# Fitting a nanobody to a DUF6884 protein

The target is a DUF6884 domain-containing protein from Thermoactinomyces. The nanobody covers one face of a helix, the end of a second helix and the loop that follows it, a surface mixing hydrophobic and charged side chains.

Target sequence: MKIAFVSCSKMKREIRCPACEMFTSALFRKAFSYCKDHYDQVYILSAHYGLLHEKQMIAPFDRAMRQLSASQRRDWAVRVHIQLLDQLRKQSIAWEEIELVAFYAGEDYRTFLIELFPETIPVVVPLAGLPIGKQLRFFKEQGY

Starting nanobody: EVQLVESGGGLVQAGGSLRLSCVASGITISKRLLAWYRQPPGNERDWVATIYFDVIYYADSVKGRFTVSRDNAKNTLYLQMNSLEPEDTATYYCWDFKKEIWGQGTLVTVSS

Predicted complex (target, then binder):
Amino acid sequence: MKIAFVSCSKMKREIRCPACEMFTSALFRKAFSYCKDHYDQVYILSAHYGLLHEKQMIAPFDRAMRQLSASQRRDWAVRVHIQLLDQLRKQSIAWEEIELVAFYAGEDYRTFLIELFPETIPVVVPLAGLPIGKQLRFFKEQGY
Amino acid sequence: EVQLVESGGGLVQAGGSLRLSCVASGITISKRLLAWYRQPPGNERDWVATIYFDVIYYADSVKGRFTVSRDNAKNTLYLQMNSLEPEDTATYYCWDFKKEIWGQGTLVTVSS
């Protein structure tokens, strides 16, 4: 089983809606659509909510990861880790069934979270080091 | 080689308190993602609490009653259990997420 994490965007709707519909930036929309086609599970990373399932109903929020200290980012990462374990448990998915985790998320979101995965699970950051324009080009060239 | 050894279990009356220890070797406990789990008789292991640096999270069923702490000099993780209930009866384990290692466990029995 392959899992992808996509970070949210600053651009948001102003009403309560499913998490996958909340974030309106071109980068988020392309990354999310791409990951839905290429991964078995896709989760959204939110500074406010932590880990979001795509259908989870949420209200808009104004919290950004860059505003958090290192200690707060560690706290956030542990919260996300626990939320992921709960999601897998609810679906009766054993931790050993995970072949790969992929991050389509900035350093603010991924740095401390990556540290919390066991050594047996490969972690990849497919678009690491690419500026936003080149990331958008990657998705466009894939038909997104 | 990573080893985790739990101790401090025993028989205690409901409302009582008990402190469990998990002594670690092969890792530095203060920098590790560790957890307490418990396995009630005839049931699956349930998550109890997680600690990473200064971050601690608790399961709702133990929040306010259980406290995780550590002694870095002894490389030991603690679980202070207060206001114990018969439903807390279980074998308690510490777990290292990185290496996926369990301790041998320590049995806690809470009598009514």

Residues are numbered sequentially along each chain, without an antibody numbering scheme. Every structure and binding outcome here is a computer prediction rather than a measurement. Each candidate is built from, and compared with, the best design so far, called the working design.

## Candidate 1: Y52H/Y57R

Problem: What happens when two CDR2 tyrosines become histidine and arginine?

Solution: The modelled interface deteriorates sharply, with no reliable pose. Tyr52 had packed against target Arg74, Val78 and Leu116 and hydrogen-bonded to Glu115, while Tyr57 lay along the helix and hydrogen-bonded to Asp75. Either substitution could be responsible.

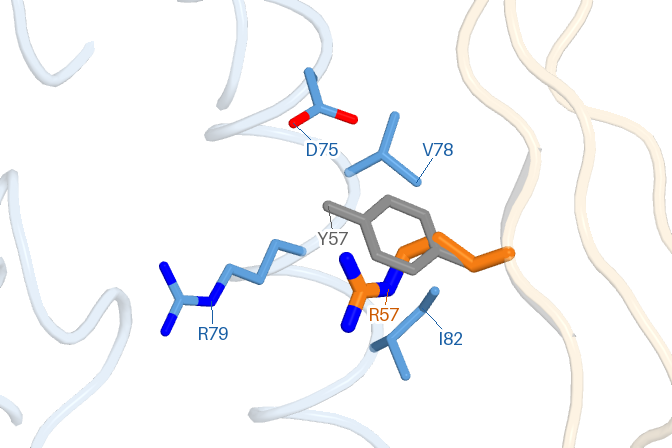
Y57R overlaid on the earlier pose near Asp75, Val78, Arg79 and Ile82, with the old side chain gray, the new one orange and target residues blue. These views use one predicted model apiece and draw its polar contacts as dashes; a bond that most other predictions lack is treated as absent in the text.

## Candidate 2: V55L

Problem: How does one extra carbon at this CDR2 position fare?

Solution: It is computed to be strongly unfavorable, and the binding position becomes uncertain. Val55 sits against target Arg74, Asp75 and Val78, where the longer leucine may not fit.

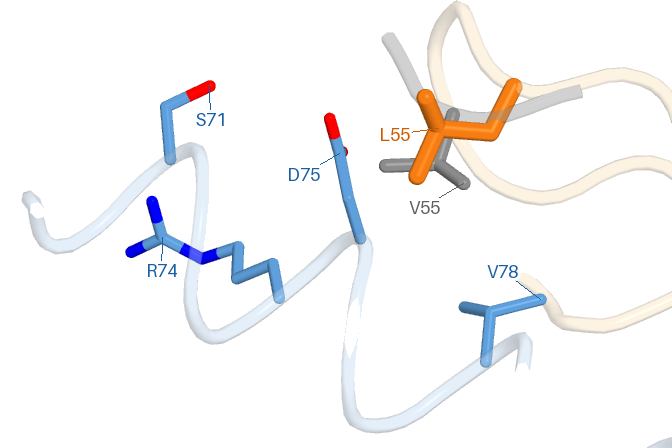
V55L with target Ser71, Arg74, Asp75 and Val78.

## Candidate 3: Y57K

Problem: What does a lysine do in place of this CDR2 tyrosine?

Solution: The modelled interface is essentially unchanged, so the working design keeps Tyr57. Lysine turns the hydrogen bond with target Asp75 into a salt bridge and still touches Val78 and Ile82, but loses the packing against Asp75 and Arg79. The trade appears even.

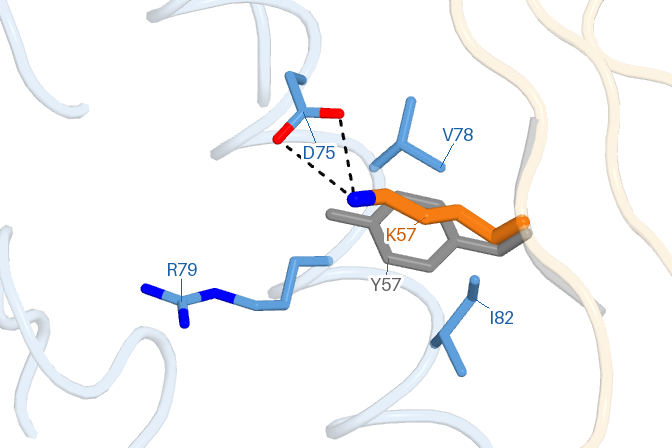
Y57K with target Asp75, Val78, Arg79 and Ile82.

## Candidate 4: K98S/K99W

Problem: How does CDR3 respond when two lysines become serine and tryptophan?

Solution: The pair is computed to be highly unfavorable and yields no dependable pose. Lys98 had hydrogen-bonded to the target backbone at Glu115, Phe117 and Glu119, and Lys99 formed a salt bridge with Glu119. Removing two positive charges beside this acidic loop is a plausible cause.

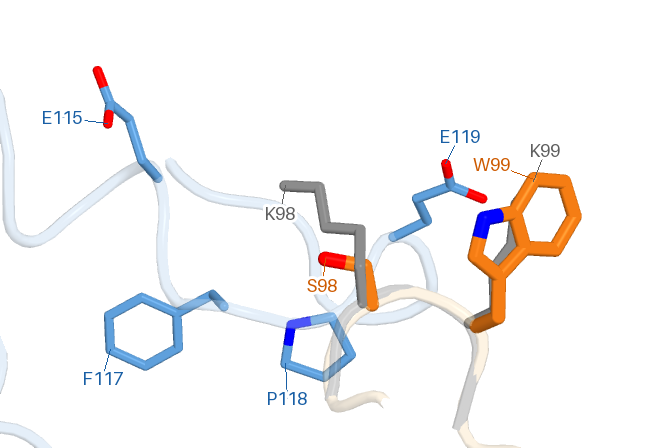
K98S/K99W overlaid on the earlier pose near target Glu115, Phe117, Pro118 and Glu119.

## Candidate 5: Y52F/F53T

Problem: What follows when CDR2 loses a hydroxyl at 52 and a ring at 53?

Solution: The modelled interface deteriorates severely, leaving the pose unresolved. Phenylalanine cannot make Tyr52's hydrogen bond to target Glu115, and threonine offers Arg74 less surface than Phe53 did. The two effects cannot be separated here.

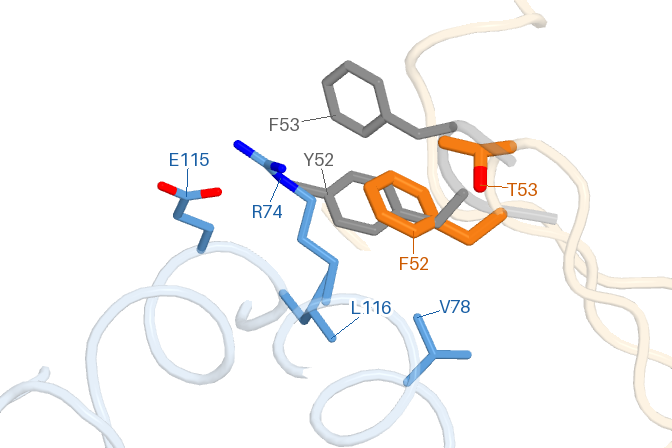
Y52F/F53T with target Arg74, Val78, Glu115 and Leu116.

## Candidate 6: Y57G

Problem: What if CDR2 position 57 has no side chain?

Solution: The modelled interface deteriorates. Glycine only grazes target Ile82, and the nanobody shifts. Its framework gains contacts with target Leu85, Asp86 and Arg89, but Tyr52 and Lys98 lose their hydrogen bonds to Glu115. A long side chain at 57 seems to help hold the pose.

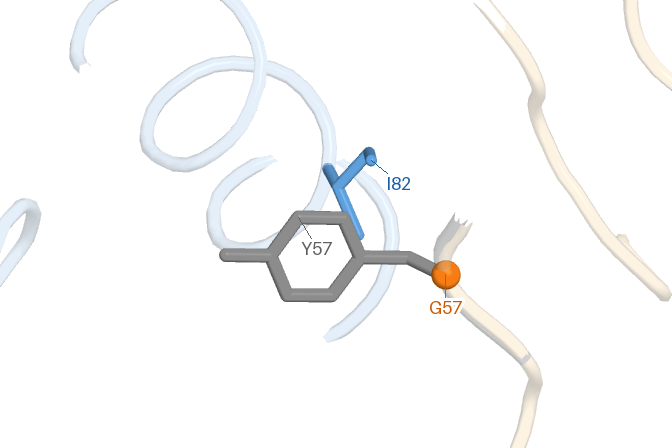
Y57G near target Ile82, with the old binder overlaid on the new pose.

## Candidate 7: F97L/K98A

Problem: How do two smaller aliphatic residues fare in CDR3?

Solution: They are computed to be very unfavorable, and no trustworthy pose emerges. Phe97 had rested on target His81 and Leu85, and alanine cannot reproduce Lys98's side-chain hydrogen bonds to the loop. Neither substitution can be blamed alone.

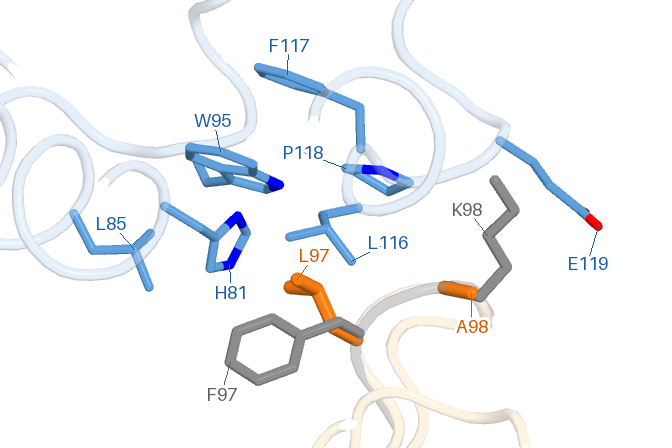
F97L/K98A overlaid on the earlier pose near target His81, Leu85, Trp95 and Leu116 through Glu119.

## Candidate 8: F53W

Problem: What does a larger aromatic ring do at this CDR2 position?

Solution: The modelled interface improves, and Trp53 joins the working design. Both rings pack against target Arg74, so no new partner explains the gain. The broader indole may simply cover the arginine better.

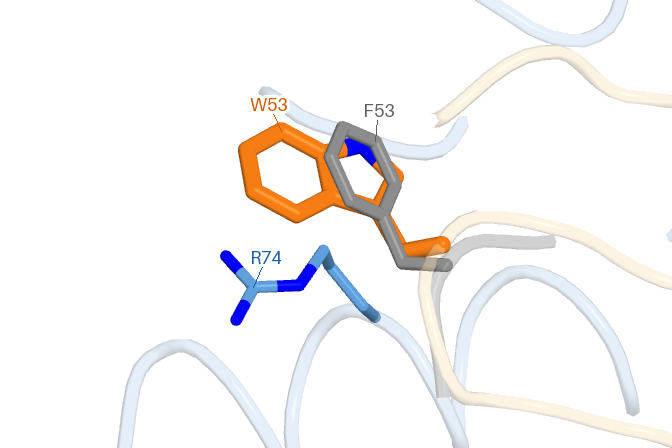
F53W with target Arg74.

## Candidate 9: F97I

Problem: What happens when this CDR3 ring becomes a branched aliphatic side chain?

Solution: The substitution is computed to be favorable and is carried forward. Phe97 touched target His81 and Leu85, whereas isoleucine keeps His81 and reaches target Trp95, Phe117 and Pro118. The nanobody's own Trp95 takes over Leu85. Isoleucine apparently fits this hydrophobic patch more closely.

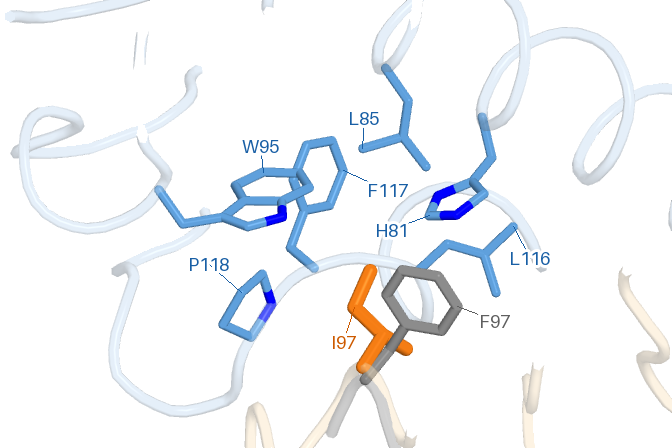
F97I with target His81, Leu85, Trp95, Leu116, Phe117 and Pro118.

## Candidate 10: E100N

Problem: How does a shorter, neutral residue compare with this CDR3 glutamate?

Solution: The modelled interface deteriorates. Asparagine replaces a like-charge encounter with target Glu96 by a hydrogen bond, but gives up packing on target Trp95 and Pro118. Ile97 also loses target Trp95 and Phe117. The lost packing probably outweighs the relief from repulsion.

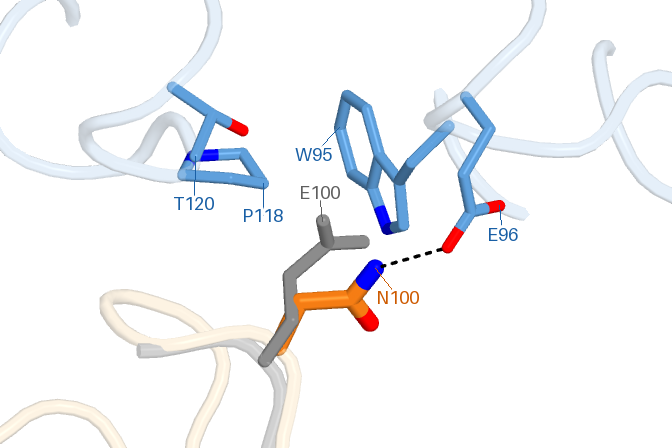
E100N with target Trp95, Glu96, Pro118 and Thr120.

## Candidate 11: Y52N

Problem: What does a small amide do in place of this CDR2 tyrosine?

Solution: It is computed to be strongly unfavorable, with no credible placement of the nanobody. Asparagine is probably too short to pack on target Arg74, Val78 and Leu116 while also reaching Glu115. Position 52 alone accounts for this loss.

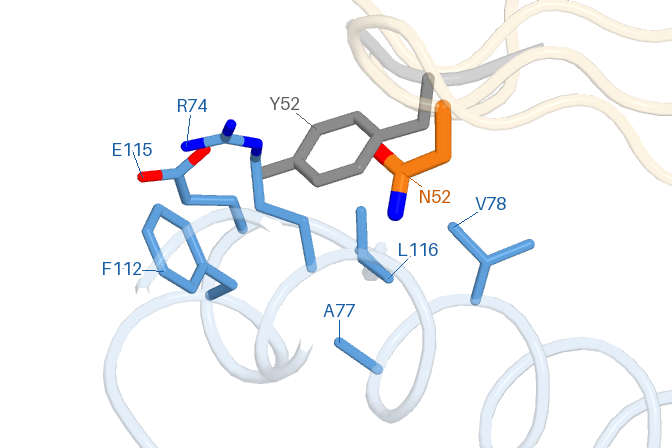
Y52N overlaid on the earlier pose near target Arg74, Val78, Phe112, Glu115 and Leu116.

## Candidate 12: I97Y

Problem: How does tyrosine compare with isoleucine in CDR3?

Solution: The modelled interface deteriorates markedly. Like the original phenylalanine, tyrosine lies on target His81 and Leu85 and misses target Trp95, Phe117 and Pro118. It also appears to displace the nanobody's Trp95 from Leu85. A ring seems less suited here, though the contacts do not fully explain so large a drop.

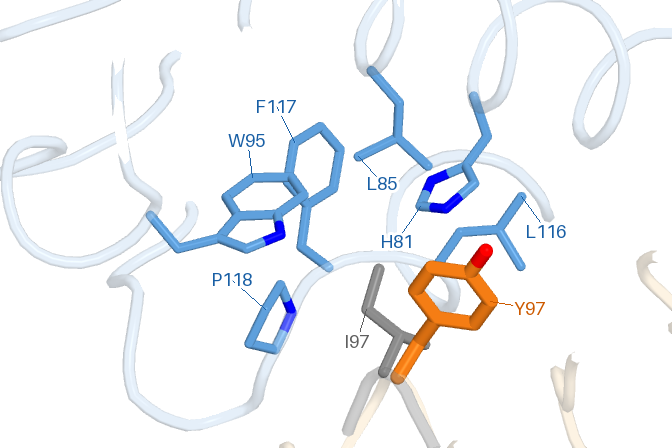
I97Y with target His81, Leu85, Trp95, Leu116, Phe117 and Pro118.

## Candidate 13: L33T

Problem: What follows from a smaller, more polar residue in CDR1?

Solution: The change is computed to be highly unfavorable. Leu33 spans target His81 and Leu116, but threonine reaches only Leu116. In CDR2, Val55 loses Val78 and Tyr57 loses Asp75, suggesting that leucine helps seat the neighboring loop.

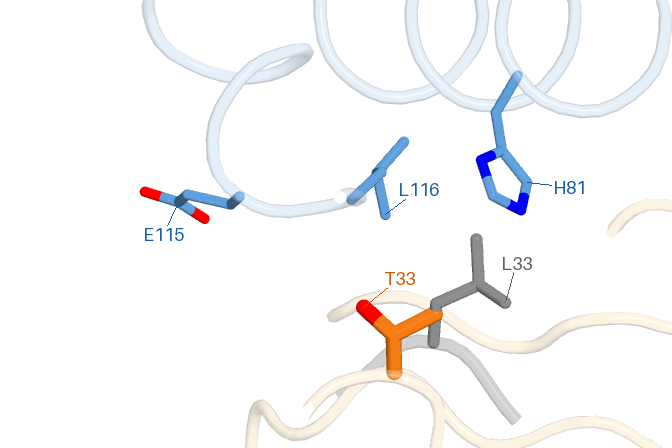
L33T with target His81, Glu115 and Leu116.

## Candidate 14: T50W

Problem: What happens when this CDR2 threonine becomes a bulky tryptophan?

Solution: The modelled interface deteriorates steeply. Thr50 only brushed target Val78 and Ile82, while tryptophan packs on His81, Ile82 and Leu85. However, nanobody Leu33 loses His81, Trp47 loses Ile82 and Tyr57 loses its packing on Asp75. The ring probably crowds out its neighbors.

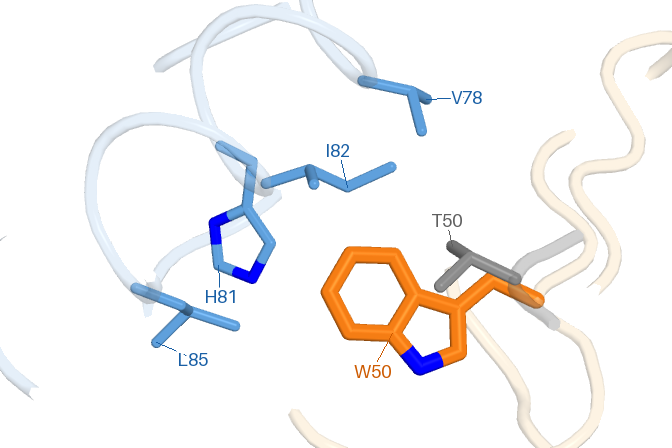
T50W with target Val78, His81, Ile82 and Leu85.

## Candidate 15: D54K

Problem: What is the effect of reversing this CDR2 charge?

Solution: The reversal is computed to be very unfavorable. Asp54 hydrogen-bonds to target Ser71 and forms a salt bridge with Arg74. Lysine makes no lasting contact, and the arginine likely repels it.

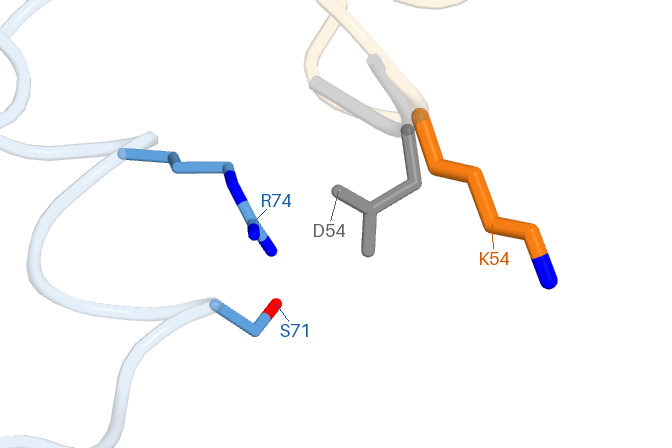
D54K with target Ser71 and Arg74.

## Candidate 16: Y57K/K98R

Problem: How does a CDR2 lysine combine with a CDR3 arginine?

Solution: The modelled interface improves, and both substitutions enter the working design. Lys57 forms a salt bridge with target Asp75 while preserving all of tyrosine's packing. Arg98 loses the hydrogen bond to Glu115's backbone, keeps those to Phe117 and Glu119, and adds packing on Glu119. Y57K alone was neutral in an earlier background, but K98R is untested alone, so the credit stays with the pair.

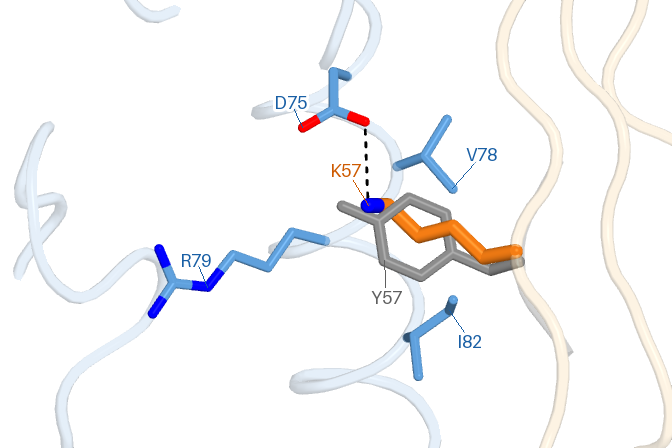
Y57K with target Asp75, Val78, Arg79 and Ile82.

## Candidate 17: R98H/E100Y

Problem: What happens when two charged CDR3 residues become aromatic?

Solution: The modelled interface deteriorates greatly. His98 keeps the backbone hydrogen bonds but loses target Glu115. Tyr100 gains packing and a hydrogen bond with Glu96 but loses Pro118, and the nanobody's Trp95 leaves target His81. Lost packing or the lost positive charge may contribute, though neither substitution is isolated.

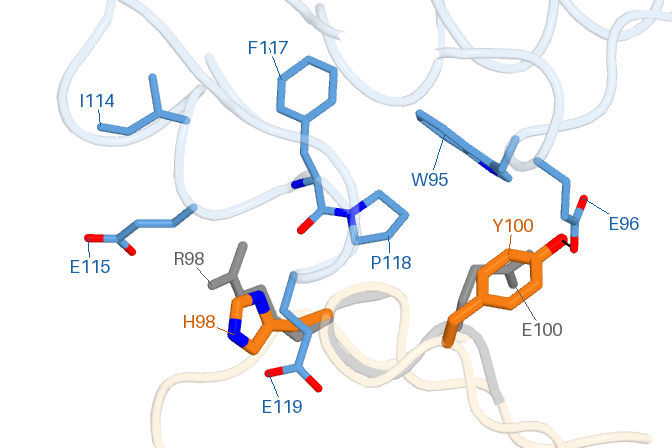
R98H/E100Y with target Trp95, Glu96, Glu115, Phe117, Pro118 and Glu119.

## What this target wants

The best design is candidate 16, carrying F53W/Y57K/F97I/K98R. Its interface is confidently predicted and computed to be far more favorable than the starting one.

Final nanobody: EVQLVESGGGLVQAGGSLRLSCVASGITISKRLLAWYRQPPGNERDWVATIYWDVIKYADSVKGRFTVSRDNAKNTLYLQMNSLEPEDTATYYCWDIRKEIWGQGTLVTVSS

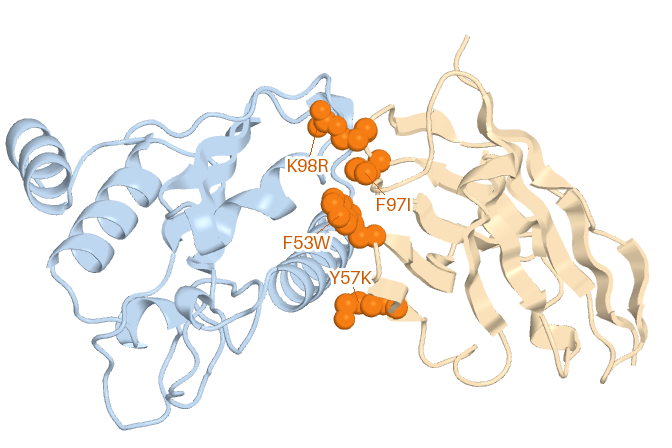
The final complex, with the target pale blue, the nanobody pale orange and the substituted side chains as orange spheres.

In CDR2, the predictions favor Tyr52 bridging the target's two helices, and a broad ring at 53 and an acid at 54 to meet target Arg74. They favor compact residues at 50 and 55, and a long side chain at 57, lysine or tyrosine, that reaches Asp75. CDR1 Leu33 and framework Trp47 complete the packing around target His81 and Ile82.

In CDR3, they favor isoleucine over a ring at 97, with the nanobody's Trp95 covering target Leu85. Long, positive side chains at 98 and 99 appear to suit the acidic loop, although that evidence comes from paired substitutions. Glu100 is preferred to asparagine despite the nearby target Glu96.

The predictions argue against extra bulk at 50 or 55, shrinking 33 or 52, glycine at 57, a positive charge at 54, and any new contact that costs the neighboring residues their packing.